# Substitutions in a nanobody against a bacterial nuclease domain

The target is a bacterial Phage-Barnase-EndoU-ColicinE5/D-RelE like nuclease 2 domain-containing protein.

Target sequence: MERGEDDLHFQVQCPLGAMIRTTKAYWEIITRIKHPQIQGKEEAVKHTLRNPIFIRQSKSDPKIYLFYSRDKTHYLCVVARVLNGEGFIITAYITSKIVEGTLIWTKEQAKK

Starting nanobody, numbered sequentially along the chain: QVQLVESGGGSVQPGGSLRLSCVVSGYTVSAFDIGWFRQVPGKGLEWVSGITGIIGATYYADSVKGRFTISQDNAKNTVYLQMNSLKPEDTAMYYCAAFYVGPYSTEFYTYWGKGTQVTVSS

This is the structural model for those sequences.
């Protein structure tokens, strides 16, 4: 069992107005262990949170949001829990499928 | 106390199949992101596959796509890895791991099983 320390790696403001952050220890778990395909994609993850093409809210847990951007023929999905204006990255991955959630925000509608 | 126990390993000829199980106790499996990892003695740990418990997304290393399938059975509190078309290079000790991020902070928890051996040889 391992417990990570609260040592900020980055944070970004998302279109929902929340600050989404992660720690150095947890980012290493995501990139080196959990999802090695995200290694080297830190700026893409930040961009996805800051300027997603759309956001879906989890049907199973309304505090969980899925931020999408395009990654070639796939999507980059960043999953975060948001509570009281603060958010924390749960995971990030590349997928061809949108498997969960209700559409709540799109970049095209936000331009209006 | 959260514990993970792998089973289902064994010896099989190339082209064969095995199903690994990761039984989680002490907490509901759907609260975790679960991953399968493998290690050959003297080499580093290699990620194989994962499932995001609450949203159900599955993902795979390129080396196993199309051959391996991860799934989750909440009633049995178990994650499975179905391994088909096995190759000698799939020989390794296979571990499951569970990842949980707390609701308010950067606190996170990682739990590992003890592993189950998979051997693919003619």
């Amino acid at each position: 069992m391992e417990r990570g320390e609260d040592d900020l790696h980055f944070q970004v403001q998302c279109p929902l107005g929340a600050m989404i952050r992660t720690t150095k220890a947890y980012w290493e778990i995501i990139t080196r262990i959990k999802h090695p395909q995200i290694q080297g994609k830190e700026e893409a993850v930040k961009h996805t949170l800051r300027n997603p093409i759309f956001i879906r809210q989890s049907k199973s847990d309304p505090k969980i949001y899925l931020f999408y951007s395009r990654d070639k023929t796939h999507y980059l999905c960043v999953v975060a829990r948001v509570l009281n204006g603060e958010g924390f990255i749960i995971t990030a991955y590349i997928t061809s499928k949108i498997v969960e959630g209700t559409l709540i925000w799109t970049k095209e509608q936000a331009k209006k | 106390q959260v514990q993970l126990v792998e089973s289902g390993g064994g010896s099989v000829q190339p082209g064969g199949s095995l199903r690994l199980s990761c039984v989680v106790s002490g907490y509901t499996v759907s609260a975790f992101d679960i991953g399968w990892f493998r290690q050959v003695p003297g080499k580093g740990l290699e990620w194989v596959s994962g499932i995001t418990g609450i949203i159900g997304a599955t993902y795979y290393a390129d080396s196993v796509k199309g051959r391996f399938t991860i799934s989750q059975d909440n009633a049995k509190n178990t994650v499975y890895l179905q391994m088909n078309s096995l190759k000698p290079e799939d020989t390794a000790m296979y571990y499951c791991a569970a990842f949980y991020v707390g609701p308010y902070s950067t606190e996170f928890y990682t739990y590992w099983g003890k592993g189950t051996q998979v051997t693919v040889s003619s």

All structures and binding effects here are computed predictions, not laboratory measurements.

## Step 1: E107R and F108R

The starting nanobody is the first template, the best design so far. In its CDR3, Glu107 has no lasting target contact, while Phe108 rests against target Gly4, Ala25, Tyr26 and Ile29 and shares a backbone hydrogen bond with Gly4. Both become arginine.

Basically, the pair pushes predicted binding downward, and the template stays. The variant has no reliable pose. Arg108 plausibly suits this nonpolar patch poorly, though the charge reversal at 107 could contribute.

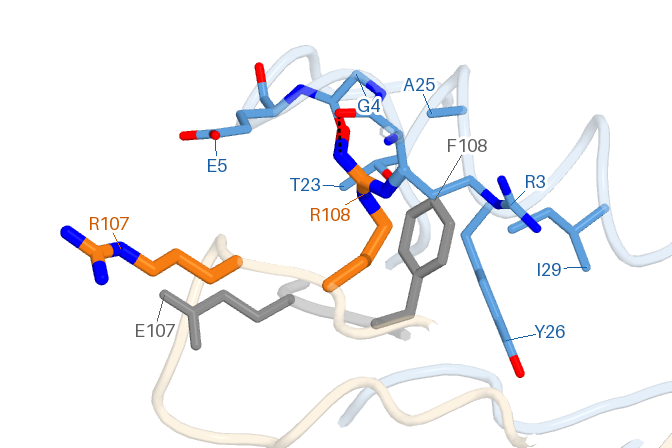
E107R and F108R near target Gly4, Ala25, Tyr26 and Ile29, with old side chains gray, new ones orange and target residues blue. Throughout, dashed lines are the polar contacts of just the one model drawn; a bond that most other predictions lack is treated as absent in the text.

## Step 2: I54V and A57L

In CDR2, Ile54 leans on target Ile64, and Ala57 on target Tyr93.

The substitutions leave the nanobody a weaker predicted binder and are dropped. Its placement becomes uncertain, so contacts cannot show whether shortening one side chain or enlarging the other is responsible.

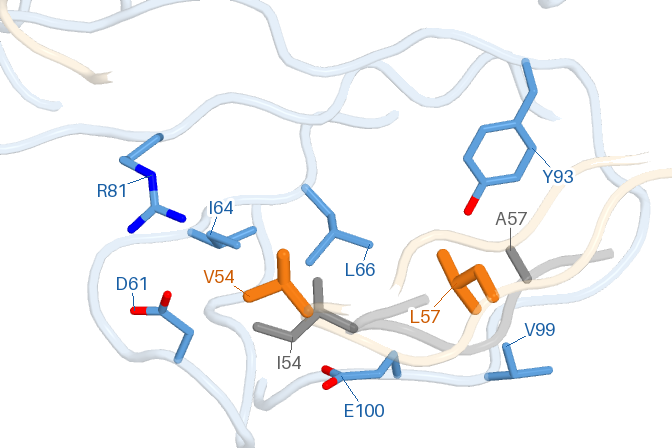
I54V and A57L with target Ile64, Leu66 and Tyr93.

## Step 3: D33W and F108L

Asp33 in CDR1 forms a salt bridge with target Lys34. Phe108 covers the target's Ala25, Tyr26 and Ile29 patch.

With D33W and F108L, the binder is predicted to engage the target far less readily, and neither is kept. No dependable pose emerges. Tryptophan cannot form the salt bridge and leucine offers less surface than phenylalanine, so both may cost something.

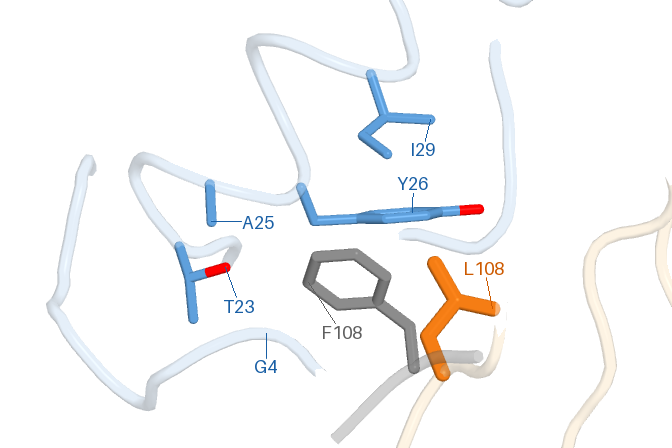
F108L laid onto the template's pose, beside target Ala25, Tyr26 and Ile29.

## Step 4: D33Y and Y59A

Asp33 pairs with target Lys34. Tyr59 in CDR2 hydrogen-bonds to target His35 and lies against it and target Tyr93.

Taken as a whole, this variant is expected to bind far less tightly than the template and is discarded. Its position on the target is unresolved. Removing an acid and a hydrogen-bonding ring together probably weakens the hold on target Lys34 and His35.

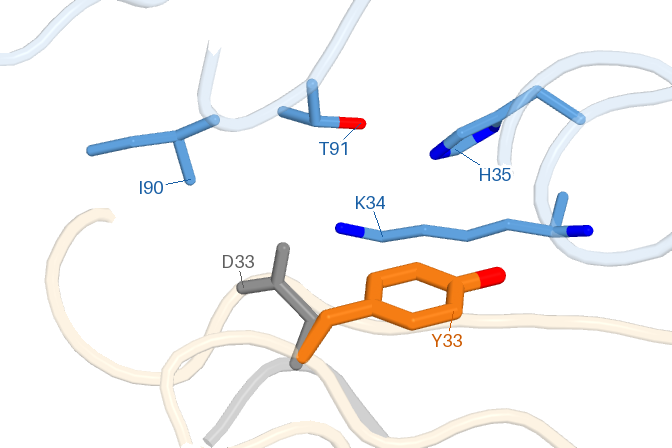
D33Y laid onto the template's pose, near target Lys34, His35 and Thr91.

## Step 5: F108L

Only Phe108, the CDR3 ring against target Ala25, Tyr26 and Ile29, changes here.

Against the template, F108L is predicted to be worse and is not retained. Again the pose is uncertain. Leucine is also nonpolar, so the ring's size or flatness seems to matter. The larger loss in step 3 suggests that D33W did additional harm.

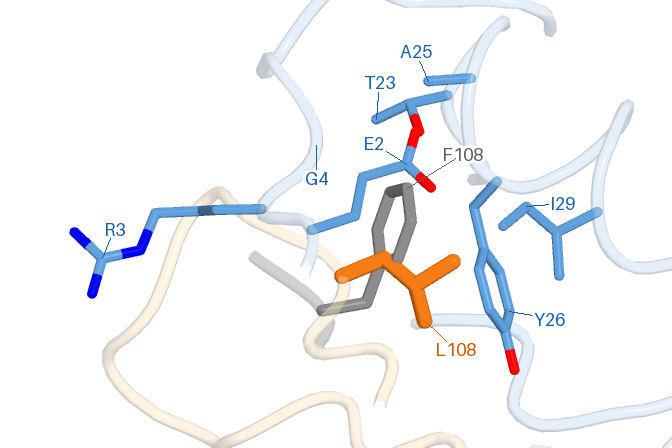
F108L overlaid on the template's pose, with target Gly4, Ala25, Tyr26 and Ile29.

## Step 6: T52A and A57G

In CDR2, Thr52 only grazes target Thr91 and Tyr93, while Ala57 sits against that tyrosine.

The pair undermines the modelled interaction, so the template stands. No trustworthy placement is found. Trimming both side chains may leave target Tyr93 poorly covered, and glycine may loosen the loop.

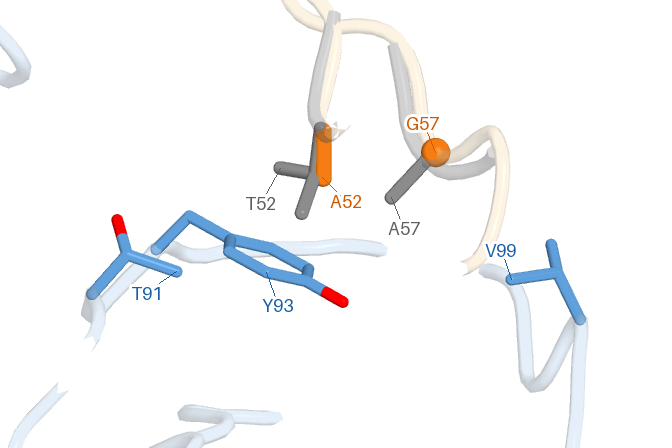
T52A and A57G laid onto the template's pose, near target Thr91 and Tyr93.

## Step 7: Y109M and Y111F

In CDR3, Tyr109 contacts target Met1 and Arg3, hydrogen-bonding to the latter. Tyr111 also touches target Met1.

Basically, predicted binding goes nowhere, and the template is unchanged. Met109 merely brushes target Glu2 and Arg3, while Phe111 keeps the Met1 contact. The lost hydrogen bond apparently matters little, perhaps because the target's N-terminus is mobile.

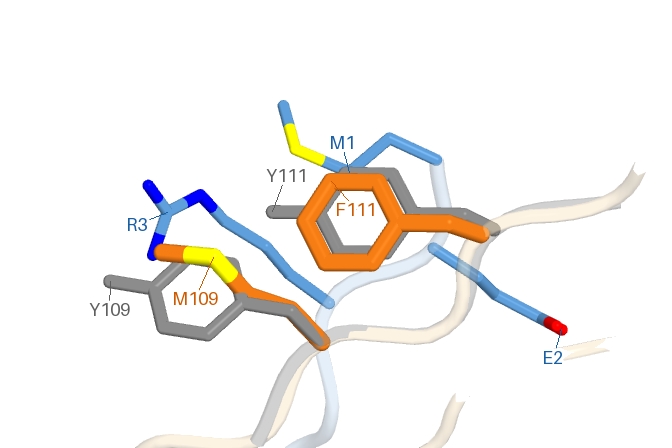
Y109M and Y111F beside target Met1, Glu2 and Arg3.

## Step 8: F108D

An acid replaces the CDR3 ring that covers target Ala25, Tyr26 and Ile29.

F108D leaves a weaker predicted binder and is set aside. The complex has no convincing pose. As with leucine, the broad ring is lost, and aspartate would also be costly to strip of water against a nonpolar surface.

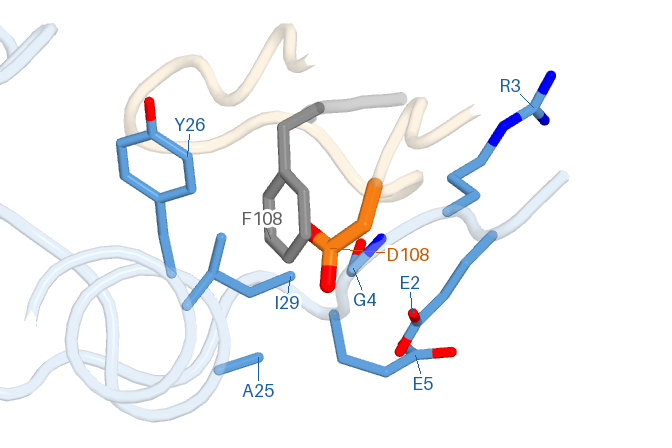
F108D laid onto the template's pose, facing target Ala25, Tyr26 and Ile29.

## Step 9: F99Y and P103G

In CDR3, Phe99 nestles against Ile29, Ile33 and Lys34 on the target's helical face. Pro103 skims target Arg81 and Phe88.

Carrying both substitutions, the binder is expected to bind less readily, and they go no further. Its docking is uncertain. The added hydroxyl may fit badly among the isoleucines, or losing proline may make CDR3 too flexible.

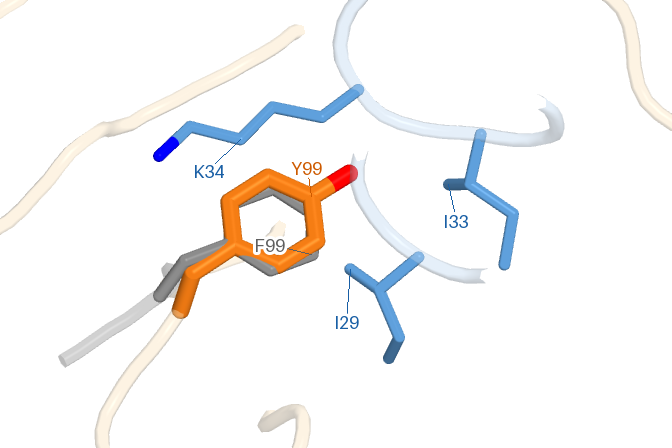
F99Y laid onto the template's pose, against target Ile29, Ile33 and Lys34.

## Step 10: Y59N and S105N

Tyr59 in CDR2 contacts target His35 and Tyr93, with a hydrogen bond to the histidine. Ser105 in CDR3 hardly reaches target Arg21 and Phe88.

This variant is predicted to bind more tightly and becomes the template. Asn59 keeps both neighbours but loses the hydrogen bond. Asn105 lies against target Arg81 and Phe88, hydrogen-bonds to the side chain and backbone of Arg81, and bonds through its own backbone to Arg21. Binder Tyr104 and Thr106 lose contact with target Leu83 and Asp6, respectively. An amide both donates and accepts hydrogen bonds, making Asn105 the likelier contributor, although it is not tested alone.

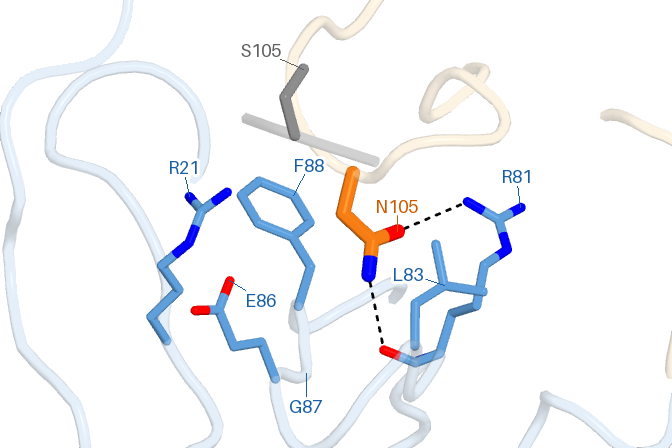
S105N among target Arg21, Arg81 and Phe88.

## Step 11: I54V and N105A

Ile54 now makes a backbone hydrogen bond to target Ser60, and Asn105 bonds to target Arg21 and Arg81.

Relative to the template, the pair is computed to be worse and is dropped. Val54 preserves its bond, but Ala105 retains only contact with target Phe88. Binder Tyr104 regains target Leu83, while binder Val101 loses target Ile90. The missing hydrogen bonds at 105 are the likeliest cause.

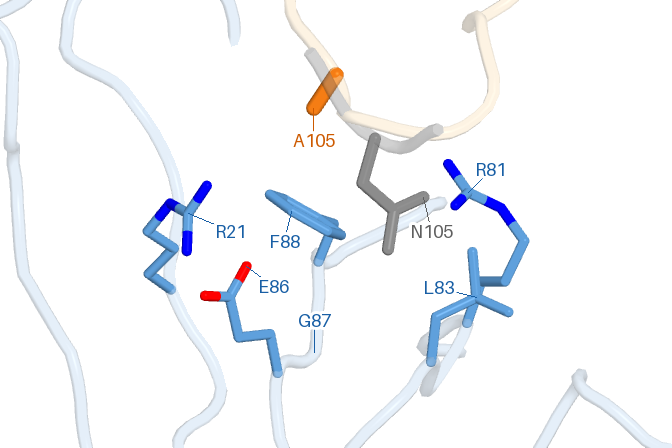
N105A near target Arg21, Arg81 and Phe88.

## Step 12: T52I and T110V

Thr52 in CDR2 lightly touches target Thr91 and Tyr93. Thr110 in CDR3 shares a backbone hydrogen bond with target Glu2.

The pair reinforces the predicted interaction and enters the template. Ile52 settles against target Thr91 and Tyr93. Val110 keeps the backbone bond and adds packing with target Glu2 and Ile29, while binder Asn59 gains a hydrogen bond to target His35. Both substitutions trade a hydroxyl for nonpolar surface, which probably improves the fit, but their shares cannot be separated.

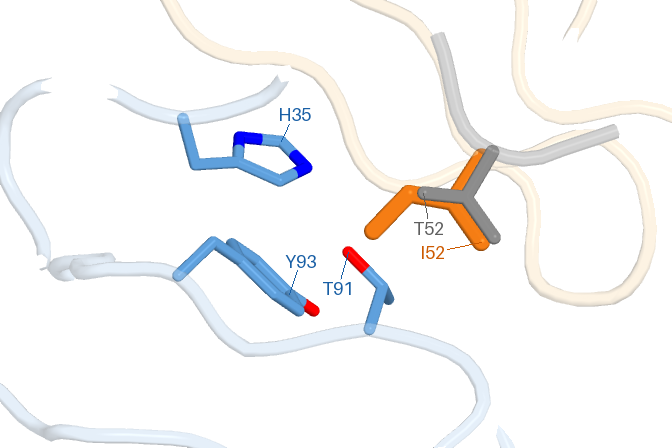
T52I beside target His35, Thr91 and Tyr93.

## Step 13: I55E and Y104R

Ile55 in CDR2 lies against target Leu66, Tyr93 and Glu100. Tyr104 in CDR3 has only glancing contact with target Leu83.

Basically, the pair pushes predicted binding sharply downward and is discarded. Glu55 hydrogen-bonds to target Ser58 and touches Leu66 and Val99, but leaves Tyr93. Arg104 just reaches target Arg21. An acid in a largely nonpolar site may cost more than its bond repays, and each new charge sits near a like one.

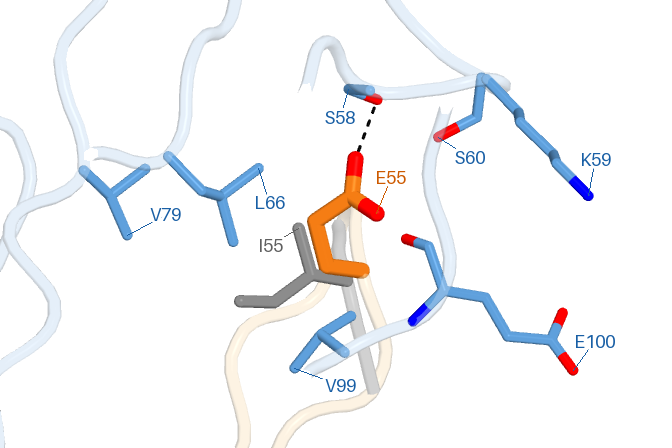
I55E among target Ser58, Leu66, Val99 and Glu100.

## Step 14: A57Y and N105D

Ala57 in CDR2 meets target Tyr93, while Asn105 ties CDR3 to target Arg21 and Arg81.

These substitutions leave a much weaker predicted binder, so the template stays. Tyr57 contacts target Tyr93 and Thr95, but Asp105 only brushes target Arg21. Despite its complementary charge, aspartate lacks the amide's donor group, which may break the network. The bulky tyrosine could also shift the binder.

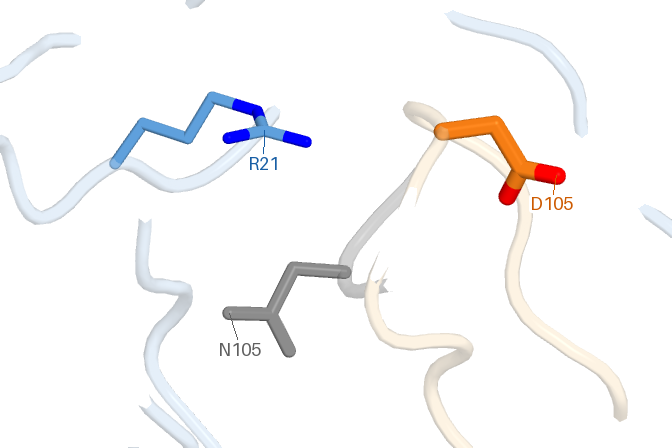
N105D near target Arg21, with the old binder laid onto the new pose.

## Step 15: I54L and P103T

The backbone of Ile54 in CDR2 bonds to target Ser60. Pro103 in CDR3 sits at the fringe of target Arg81 and Leu83.

With this pair, the binder is modelled as binding less readily, and neither is adopted. Leu54 keeps the bond and adds contact with target Ile64, while Thr103 grazes target Arg81. Binder Asn105, though unchanged, loses its hydrogen bonds, suggesting that proline holds the loop in shape for them.

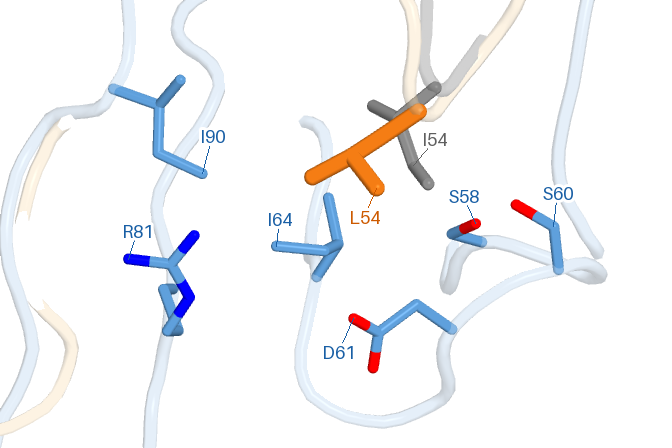
I54L near target Ser60 and Ile64.

## Step 16: F108L and Y111L

In this template's CDR3, Phe108 spans target Arg3, Gly4, Ala25, Tyr26 and Ile29, and Tyr111 touches target Met1.

The variant is expected to bind far less tightly and is dropped. Leu108 reaches only target Tyr26 and Ile29, and Leu111 makes no lasting contact. Binder Asn59 and Val101 lose their hydrogen bonds to target His35 and Arg81, respectively, and binder Ile55 shifts from target Glu100 to Val99. The shrunken footprint at 108 fits step 5, though Y111L may add to the loss.

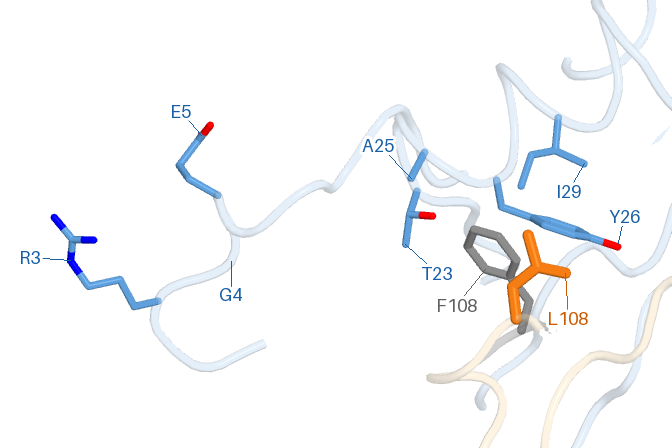
F108L against target Ala25, Tyr26 and Ile29.

## Step 17: D33E

Asp33 in CDR1 rests against target Lys34 and forms a salt bridge with it.

Against the template, D33E is predicted to be far better and is kept. Glu33 preserves the bridge, contacts target His35, and hydrogen-bonds to His35 and Thr91. Its extra methylene seems to bring the same charge within reach of more partners. Elsewhere, binder Asn105 gains target Leu83 and binder Ile55 trades target Glu100 for Val99, while binder Ile54 and Asn59 lose their hydrogen bonds to target Ser60 and His35.

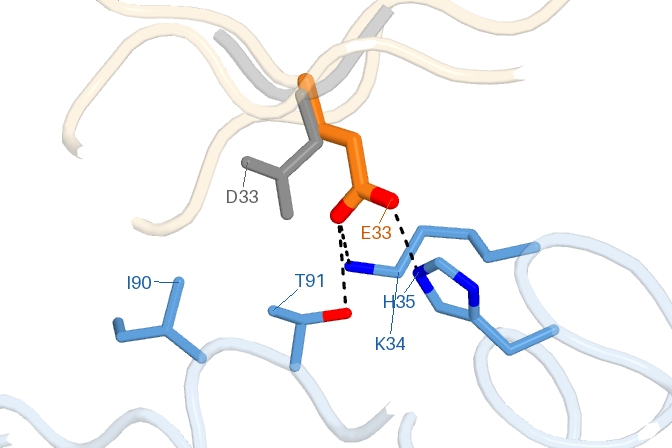
D33E with target Lys34, His35 and Thr91.

## The resulting design and the target's preferences

The best design carries D33E, T52I, Y59N, S105N and T110V. It has a confidently modelled interface and far better predicted binding than the start.

Final sequence: QVQLVESGGGSVQPGGSLRLSCVVSGYTVSAFEIGWFRQVPGKGLEWVSGIIGIIGATNYADSVKGRFTISQDNAKNTVYLQMNSLKPEDTAMYYCAAFYVGPYNTEFYVYWGKGTQVTVSS

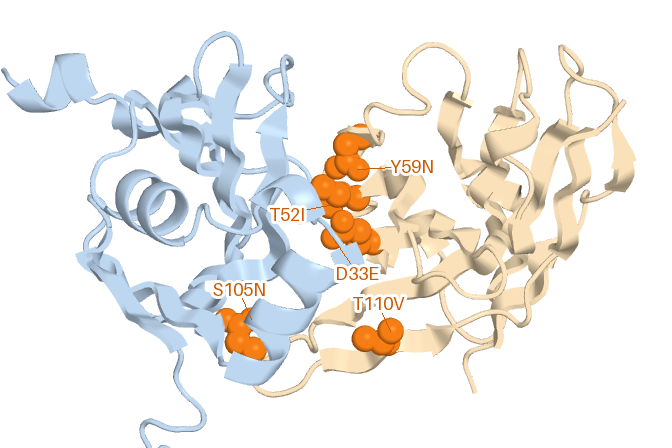
The final complex, with the target pale blue, the binder pale orange and side chains that differ from the start as orange spheres.

The predictions favor nonpolar cover for the target's helical face. Binder Phe108 lies over Ala25, Tyr26 and Ile29, and binder Phe99 over Ile29, Ile33 and Lys34. Framework Phe37 and Trp112 also meet target Ile33, and Trp47 meets target Pro36 and the Lys34 backbone, though these framework positions are never varied. On the target's strands, the favored design places the aliphatic Ile52, Ile54, Ile55 and a small Ala57 against target Ile64, Leu66, Thr91 and Tyr93.

At the polar sites, the predictions favor glutamate at binder position 33, reaching target Lys34, His35 and Thr91, and a neutral amide at 105 for target Arg21 and Arg81. The backbones of binder Val101 and Gly102 also hold Arg81, with Pro103 probably shaping the loop. Binder positions 59 and 109 to 111 have no steady contacts in the final model and appear less central.

The clearest thing to avoid is replacing Phe108. On the weaker evidence of paired substitutions, the predictions also disfavor aromatics at 33, an acid at 55, bulk at 57, alanine or aspartate at 105, and loss of Pro103.